# Fitting a nanobody to the sheet of ribosomal protein bS6

The site on small ribosomal subunit protein bS6, from the Terrabacteria group, poses a problem of mixed chemistry. Its β-strands display methionines, branched aliphatic side chains and aromatic rings among arginines and acidic residues, so a binder has to cover greasy surface while leaving charged groups a partner or access to water. All structures and binding effects described here are computed predictions, not measurements.

Target sequence: MRKYELMYIVNPSLDDATRGALIENLHGILTNNGATLVSVDEWGLRDLAYEIKDLTKGYYVVTTFTSAEEAALNEFDRLARINKDVVRHMIVRLDEQN

Starting nanobody (VHH): QVQLQESGGGLVQPGGSLRLSCAASGFTFSDYNMYWVRQAPGEGREWVSVILADSFLTYYADSVKGRFTIARDNVKNTLYLLMDSLKSDDTAVYYCAAVEADWTGRIGRPHWGQGTQVTVSS

Folding the sequences together gives this model.
Amino acid sequence: MRKYELMYIVNPSLDDATRGALIENLHGILTNNGATLVSVDEWGLRDLAYEIKDLTKGYYVVTTFTSAEEAALNEFDRLARINKDVVRHMIVRLDEQN
Amino acid sequence: QVQLQESGGGLVQPGGSLRLSCAASGFTFSDYNMYWVRQAPGEGREWVSVILADSFLTYYADSVKGRFTIARDNVKNTLYLLMDSLKSDDTAVYYCAAVEADWTGRIGRPHWGQGTQVTVSS
């Protein structure tokens, strides 16, 4: 099992219910493709250091998960790229050493 | 070549303080998210803190919130961890790690330092 950190930013204009549903759906991409969630930390609404897609704010979520394979990571990346409400995302492998 | 060199570890009594440094070279430091990660004896690596490339946003694991402060100096290419109110549970090798702030969704693979030992015991 490999350990990953996913950080993503969602559209800050979503209301709480819509944002909650989006977050649930995004995490479902991971779990439906063999990942196990370890933690979810919603950092919440934050000022961006610079403008991104005409936004000055974003809603940050940091999710730690484990997976034996990269299927969950690849599917998350594919779907996040086409979702207009996912501003940015980044996945880091935490358990690998150079 | 990316180089990260931690320093400032040592033996300290419970309740004490330490300041860790991580000197960076071989890359554009300001383009990288910087992490502190620790590994206690017999444990896996535990994420401690992150400071994003713009140094505006910081975040901490619950176990260290309010006690540890992460900072970076993009002029000196140095990452810091100020540790206060140290407990025996903080005993670990502390690593700095650099991940390019590449929001294209590719899996980031950290560049790791060699680590500095922090031992908290009475």
């Amino acid at each position: 099992m490999r350990k990953y950190e996913l950080m993503y930013i969602v559209n800050p204009s979503l209301d709480d219910a819509t944002r909650g549903a989006l977050i649930e759906n995004l995490h479902g991409i991971l779990t439906n493709n063999g990942a196990t969630l370890v933690s979810v930390d919603e950092w919440g609404l934050r000022d961006l250091a610079y403008e991104i897609k005409d936004l000055t704010k974003g809603y940050y979520v940091v999710t730690t998960f484990t997976s034996a394979e990269e299927a969950a990571l690849n599917e998350f990346d594919r779907l996040a790229r086409i979702n207009k409400d996912v501003v940015r995302h980044m996945i880091v492998r935490l358990d690998e050493q150079n | 070549q990316v180089q990260l060199q931690e320093s400032g570890g040592g033996l300290v009594q419970p309740g004490g303080s330490l300041r860790l440094s991580c000197a960076a070279s071989g890359f554009t430091f300001s383009d990288y998210n910087m992490y502190w990660v620790r590994q206690a004896p017999g444990e896996g690596r535990e994420w401690v803190s992150v400071i994003l490339a713009d140094s505006f946003l910081t975040y901490y694991a619950d176990s260290v919130k309010g006690r540890f402060t992460i900072a970076r100096d993009n002029v000196k290419n140095t990452l810091y961890l100020l540790m206060d109110s140290l407990k025996s549970d903080d005993t670990a090798v502390y690593y700095c790690a650099a991940v390019e702030a590449d929001w294209t969704g590719r899996i980031g693979r950290p560049h790791w330092g060699q680590g500095t030992q922090v031992t908290v015991s009475s």

Numbering runs sequentially along each chain and follows no antibody scheme. Each variant is made from the best design so far and compared with it.

## L57Y/Y59R/D102Y/R109Y

In the binder's CDR2, L57 rests on target R46 and Y60, and Y59 on target D41 and W43. In CDR3, D102 grazes target M90, while R109 forms a salt bridge with target E96 close to the like-charged R93.

Predicted affinity is lower with these swaps. Binder R59 gains a salt bridge to target E5, Y57 meets target W43 and R46, and Y102 reaches target Y50 and R88, but Y109 has no lasting partner. The gains apparently fail to cover the losses, though no single swap can be blamed.

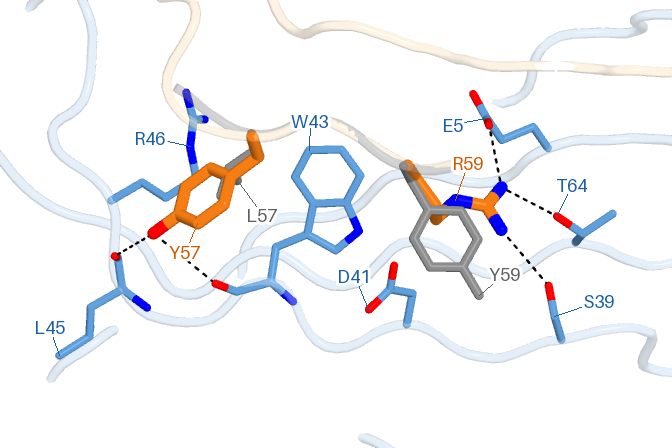
Y59R and L57Y near target E5, D41, W43 and R46, with the old binder laid onto the new pose (old side chains gray, new ones orange, target residues blue). Throughout, dashed lines are the polar contacts of just the one model drawn; the text follows the consensus of the predictions, so the two can differ.

## W103A

Alanine replaces binder W103, whose indole lies against target M7, I9, R88, H89 and M90. Predicted affinity is far lower, and no reliable bound arrangement emerges. A methyl group probably leaves most of this largely nonpolar patch uncovered.

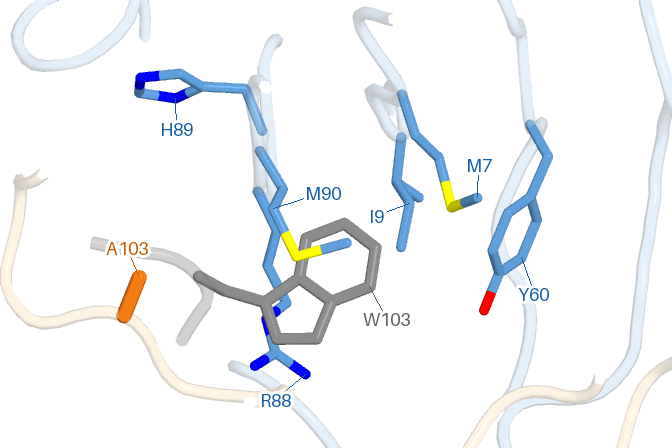
W103A laid onto the earlier design's pose, among target M7, I9, R88, H89 and M90.

## N33L/Y35L/D54K/Y59K

In CDR1, binder N33 brushes target M90 and Y35 hydrogen-bonds to target E5. Binder D54 sits against target A49, and Y59 against target D41 and W43.

The variant has much lower predicted affinity and cannot be placed on the target with confidence. Leucine cannot supply the hydrogen bond of Y35, and lysine lacks the ring of Y59, so either loss may contribute.

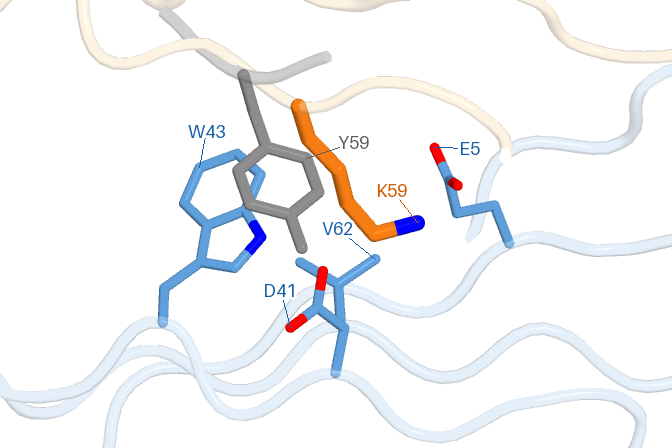
Y59K beside target E5, D41, W43 and V62.

## W103S

Serine takes the place of binder W103 over the patch around target M7, I9 and M90. Predicted affinity is far lower, with no dependable model of the complex. A small polar side chain seems no more able than alanine to replace the broad indole.

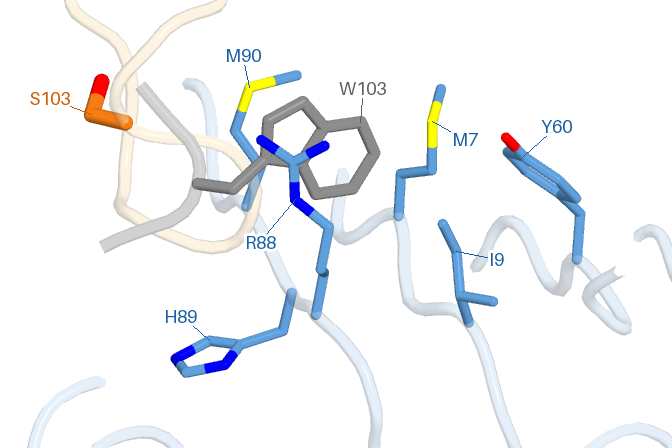
W103S laid onto the earlier design's pose, with target M7, I9, R88, H89 and M90.

## Y35E/D54S/Y59G/R109K

These swaps alter binder Y35, bonded to target E5, and binder R109, paired with target E96. They also replace binder D54 at target A49 and binder Y59 at target D41 and W43.

Together they give much lower predicted affinity, and the binding geometry is uncertain. Plausible costs are a glutamate facing the negative target E5 and a glycine that offers target W43 no side chain.

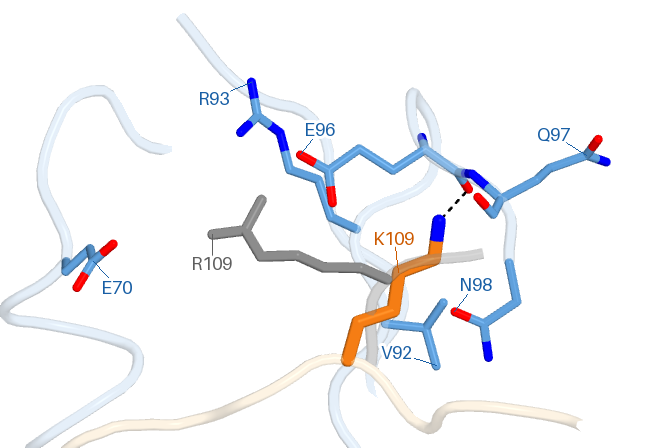
R109K near target E70, R93 and E96.

## N33R/D102K/R106P/G108F

Binder N33 and D102 lie at the fringe of target M90, and R106 lightly meets target R81 and I91. Binder G108 pairs its backbone with that of target I91 and R93.

Predicted affinity is far lower, and the model settles on no clear placement. Proline and a bulky ring may distort the paired stretch of CDR3, although the added positive charges could also matter.

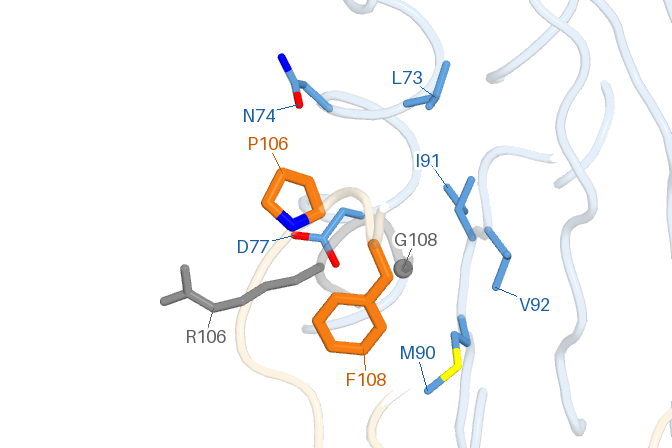
G108F and R106P near target L73, D77, M90 and I91.

## Y59F/P110M

Binder Y59, on target D41 and W43, loses its hydroxyl. Methionine replaces binder P110, which leans on target V92 and R93.

Predicted affinity is higher, and this variant succeeds the starting sequence as the best design so far. Binder F59 lies against target W43, R46 and Y60. Binder M110 covers target V92 and L94 and makes a backbone hydrogen bond with target R93. Proline has no backbone NH, so replacing it plausibly extends the strand pairing, though the swaps are not tested separately. Binder R109 also loses its close like-charge approach to target R93, while binder W112 lets go of target E96.

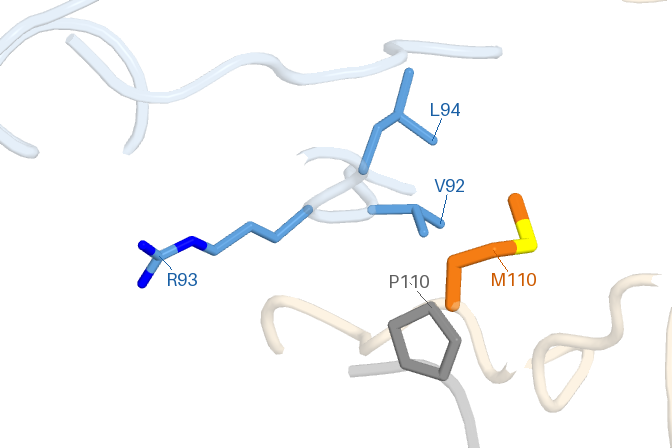
P110M alongside target V92, R93 and L94.

## W103Q/G105W/R109N/M110S

Binder W103 covers the target M7/M90 patch, and M110 covers target V92 and L94. Binder G105 only skims target D77, R81 and H89, as R109 now does target V92, R93 and E96.

The result is much lower predicted affinity, without a trustworthy bound structure. Polar replacements at 103 and 110 probably give up nonpolar packing, and tryptophan at 105 may crowd the loop.

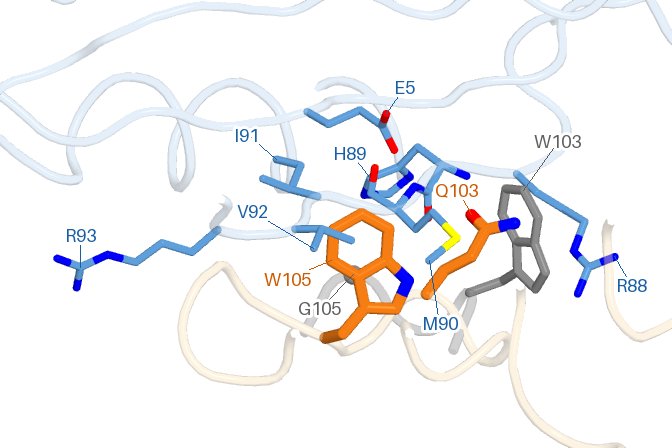
W103Q and G105W laid onto the earlier design's pose, beside target R88, H89, M90 and I91.

## D102F

Phenylalanine replaces binder D102, which has only glancing contact with target M90. This swap alone makes predicted affinity far lower.

The ring hardly engages target R88 and M90. Meanwhile, binder W103 loses target I9 and binder G108 loses its bond to target R93, as the framework picks up contacts with target E5 and E96. The aspartate may help shape CDR3 despite touching so little.

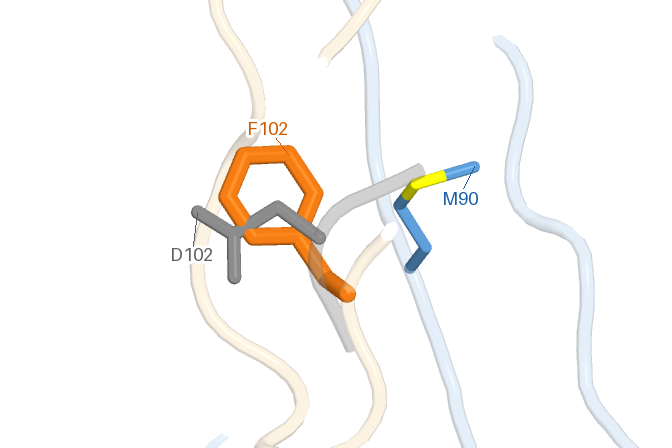
D102F next to target M90.

## W103S with F59 and M110 in place

Binder W103 still lies on target M7, I9 and R88 through M90 when serine is tried in this background. Predicted affinity is again far lower.

Binder S103 holds no stable contact, and binder G108 and M110 both lose their backbone bonds to target R93. This suggests that the indole also helps position the strand that follows it.

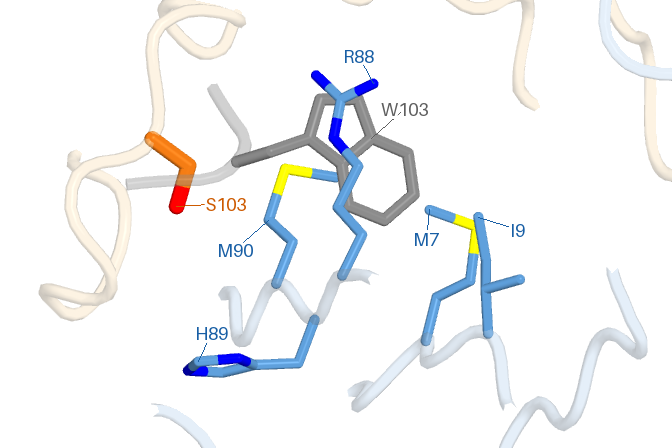
W103S among target M7, I9, R88, H89 and M90.

## F59Y/W103S

Binder F59, against target W43, R46 and Y60, returns to tyrosine, while serine replaces W103 on the target M7/M90 patch. Predicted affinity is much lower, and the complex is poorly defined. The serine is probably explanation enough, given its effect alone.

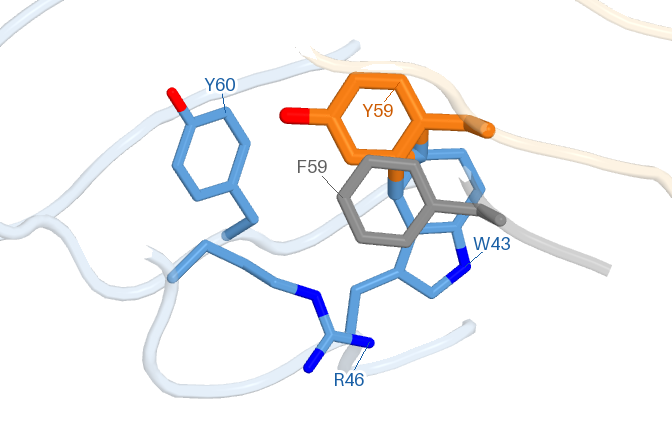
F59Y near target W43, R46 and Y60.

## Y35F/D54M/L57F/G108A

In the best design so far, binder Y35 hydrogen-bonds to target E5, and D54 forms a salt bridge with target R88. Binder L57 touches target R46 and Y60, and G108 pairs with target I91 and R93.

Far lower predicted affinity follows. Binder F35 loses the hydrogen bond, M54 trades the salt bridge for target A49, and F57 meets target R46 and D47. Binder A108 touches target M90 and stays bonded to I91 but not R93, while binder W103 slips off target M7 and I9. These scattered losses probably outweigh new polar contacts from binder R45 and R106.

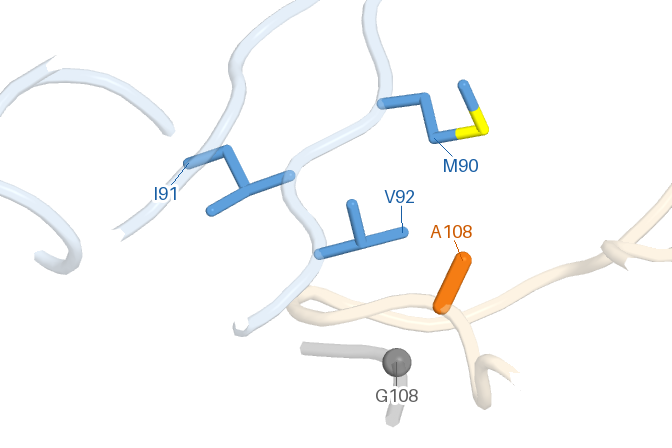
G108A beside target M90, I91 and V92.

## N33V/W103F

Valine replaces binder N33, at the edge of target M90, and phenylalanine replaces W103 on the adjoining patch. Predicted affinity comes out much lower.

Binder V33 has no regular partner. Binder F103 keeps much of the indole's footprint and adds a backbone bond to target R88, but misses target I9, and the backbone bonds to target R93 disappear. A smaller ring may seat the loop differently, though the valine could share the blame.

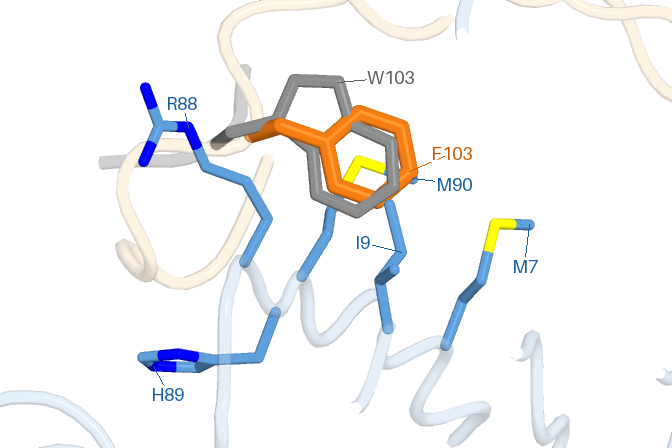
W103F among target M7, I9, R88, H89 and M90.

## R109Y

Tyrosine replaces binder R109, which only brushes target V92, R93 and E96. Predicted affinity is higher, and the swap joins Y59F/P110M in the best design so far.

Binder Y109 rests against target R93, where a neutral ring is probably a better neighbor than another positive charge. The same swap found no partner in the first variant, which had P110 and other swaps, so its benefit may depend on context.

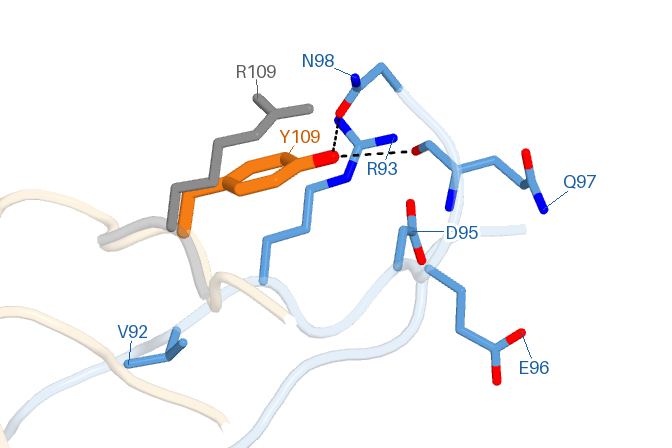
R109Y near target V92, R93 and E96.

## I107L/G108Q

Binder I107 touches target L73, and G108 is backbone-bonded to target I91 and R93. With leucine and glutamine there, predicted affinity is about the same, and the pair is not kept.

Binder L107 moves onto target Y4, I91 and V92, apparently an even trade of nonpolar contacts. Binder Q108 preserves the backbone pairing, which therefore does not require glycine.

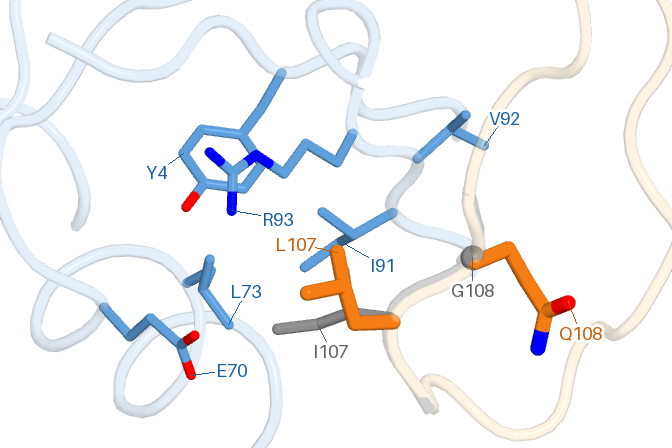
I107L and G108Q with target Y4, L73, I91, V92 and R93.

## D54Y/F59Y/I107L/G108Q

The same CDR3 pair, at target L73 and the I91/R93 backbone, now comes with CDR2 swaps. Binder D54 has a hydrogen bond to target Y50 and a salt bridge to target R88, while F59 touches target W43, R46 and Y60.

This combination has higher predicted affinity and becomes the best design so far. Binder L107 and Q108 repeat their contacts from the preceding variant, Y59 returns to target D41 and W43, and Y54 scarcely reaches target A49. Binder L52 shifts from target Y60 to W43, which binder W47 leaves. Since the CDR3 pair alone is neutral, the CDR2 swaps seem to matter, but the contacts do not clearly explain the gain.

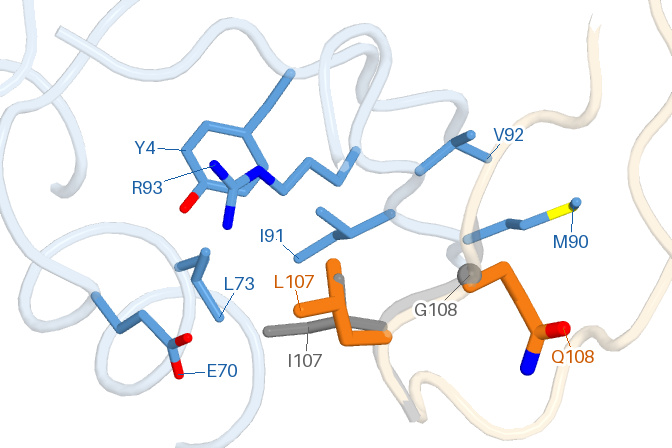
I107L and G108Q near target Y4, L73 and M90 through R93.

## L107I/Q108G/Y109R/M110P

These swaps restore the starting CDR3. Beforehand, binder L107 touches target Y4, I91 and V92, and Q108 pairs with target I91 and R93. Binder Y109 lies on target R93, and M110 bonds to that residue's backbone while covering target V92 and L94.

Predicted affinity is far lower. Binder I107 returns to target L73 and G108 stays paired, but P110 lacks the backbone bond. Binder R109 forms salt bridges with target E70 and E96 yet sits close to target R93. Shorter pairing and charge repulsion likely outweigh those bridges.

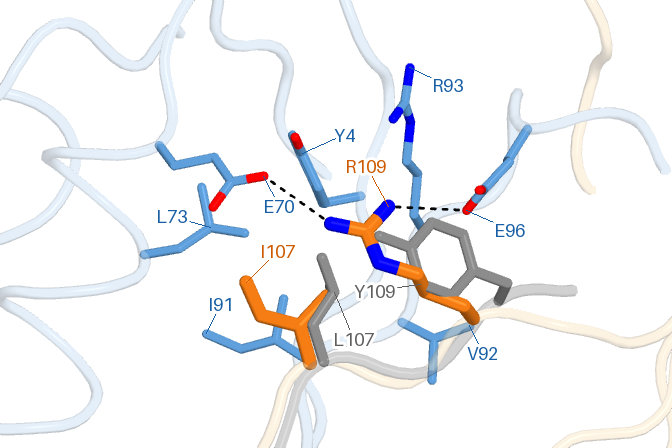
L107I and Y109R with target Y4, E70, L73, R93 and E96.

## S55L/Q108Y

Binder S55 sits against target A49, and Q108 pairs with the backbone of target I91 and R93. Enlarging both gives much lower predicted affinity and no convincing docked structure. Crowding at either position is possible, but there are no contacts to tell which.

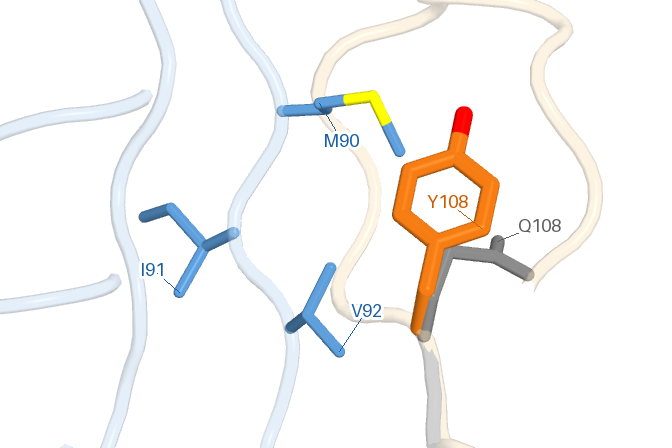
Q108Y beside target M90, I91 and V92.

## D54Y/I107L/G108Q/R109Y/P110M

The best design overall carries these swaps, with position 59 back at tyrosine. Its predicted affinity is far higher than that of the start, and its interface is modelled with confidence.

Final sequence: QVQLQESGGGLVQPGGSLRLSCAASGFTFSDYNMYWVRQAPGEGREWVSVILAYSFLTYYADSVKGRFTIARDNVKNTLYLLMDSLKSDDTAVYYCAAVEADWTGRLQYMHWGQGTQVTVSS

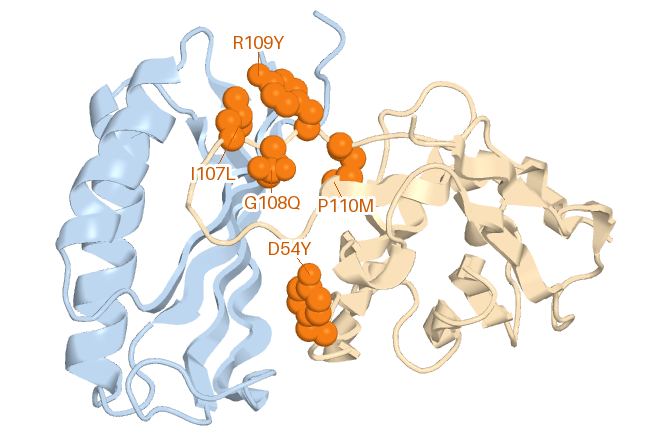
The whole final complex, with the target pale blue, the binder pale orange and side chains that differ from the start as orange spheres.

## What the predictions favor on bS6

The predictions favor a CDR3 that covers the target's nonpolar patch and pairs with the adjoining strand. Binder position 103 calls for tryptophan over target M7, I9 and M90. Positions 108 and 110 supply backbone bonds to target I91 and R93. Glycine or glutamine serves at 108, and methionine at 110 offers both a backbone NH and packing against target V92 and L94. Between them, tyrosine at 109 suits target R93, while 107 accepts leucine or isoleucine.

Outside CDR3, the favored designs keep binder Y35 bonded to target E5, leucine at 57 against target R46 and Y60, and an aromatic ring at 59 on target W43.

The predictions argue against shrinking binder W103, restoring arginine at 109 or placing phenylalanine at 102, where a lightly touching aspartate appears to support the loop. Proline at 110, aromatic rings at 108 and replacements for Y35 also look unfavorable, although that evidence comes only from combined swaps.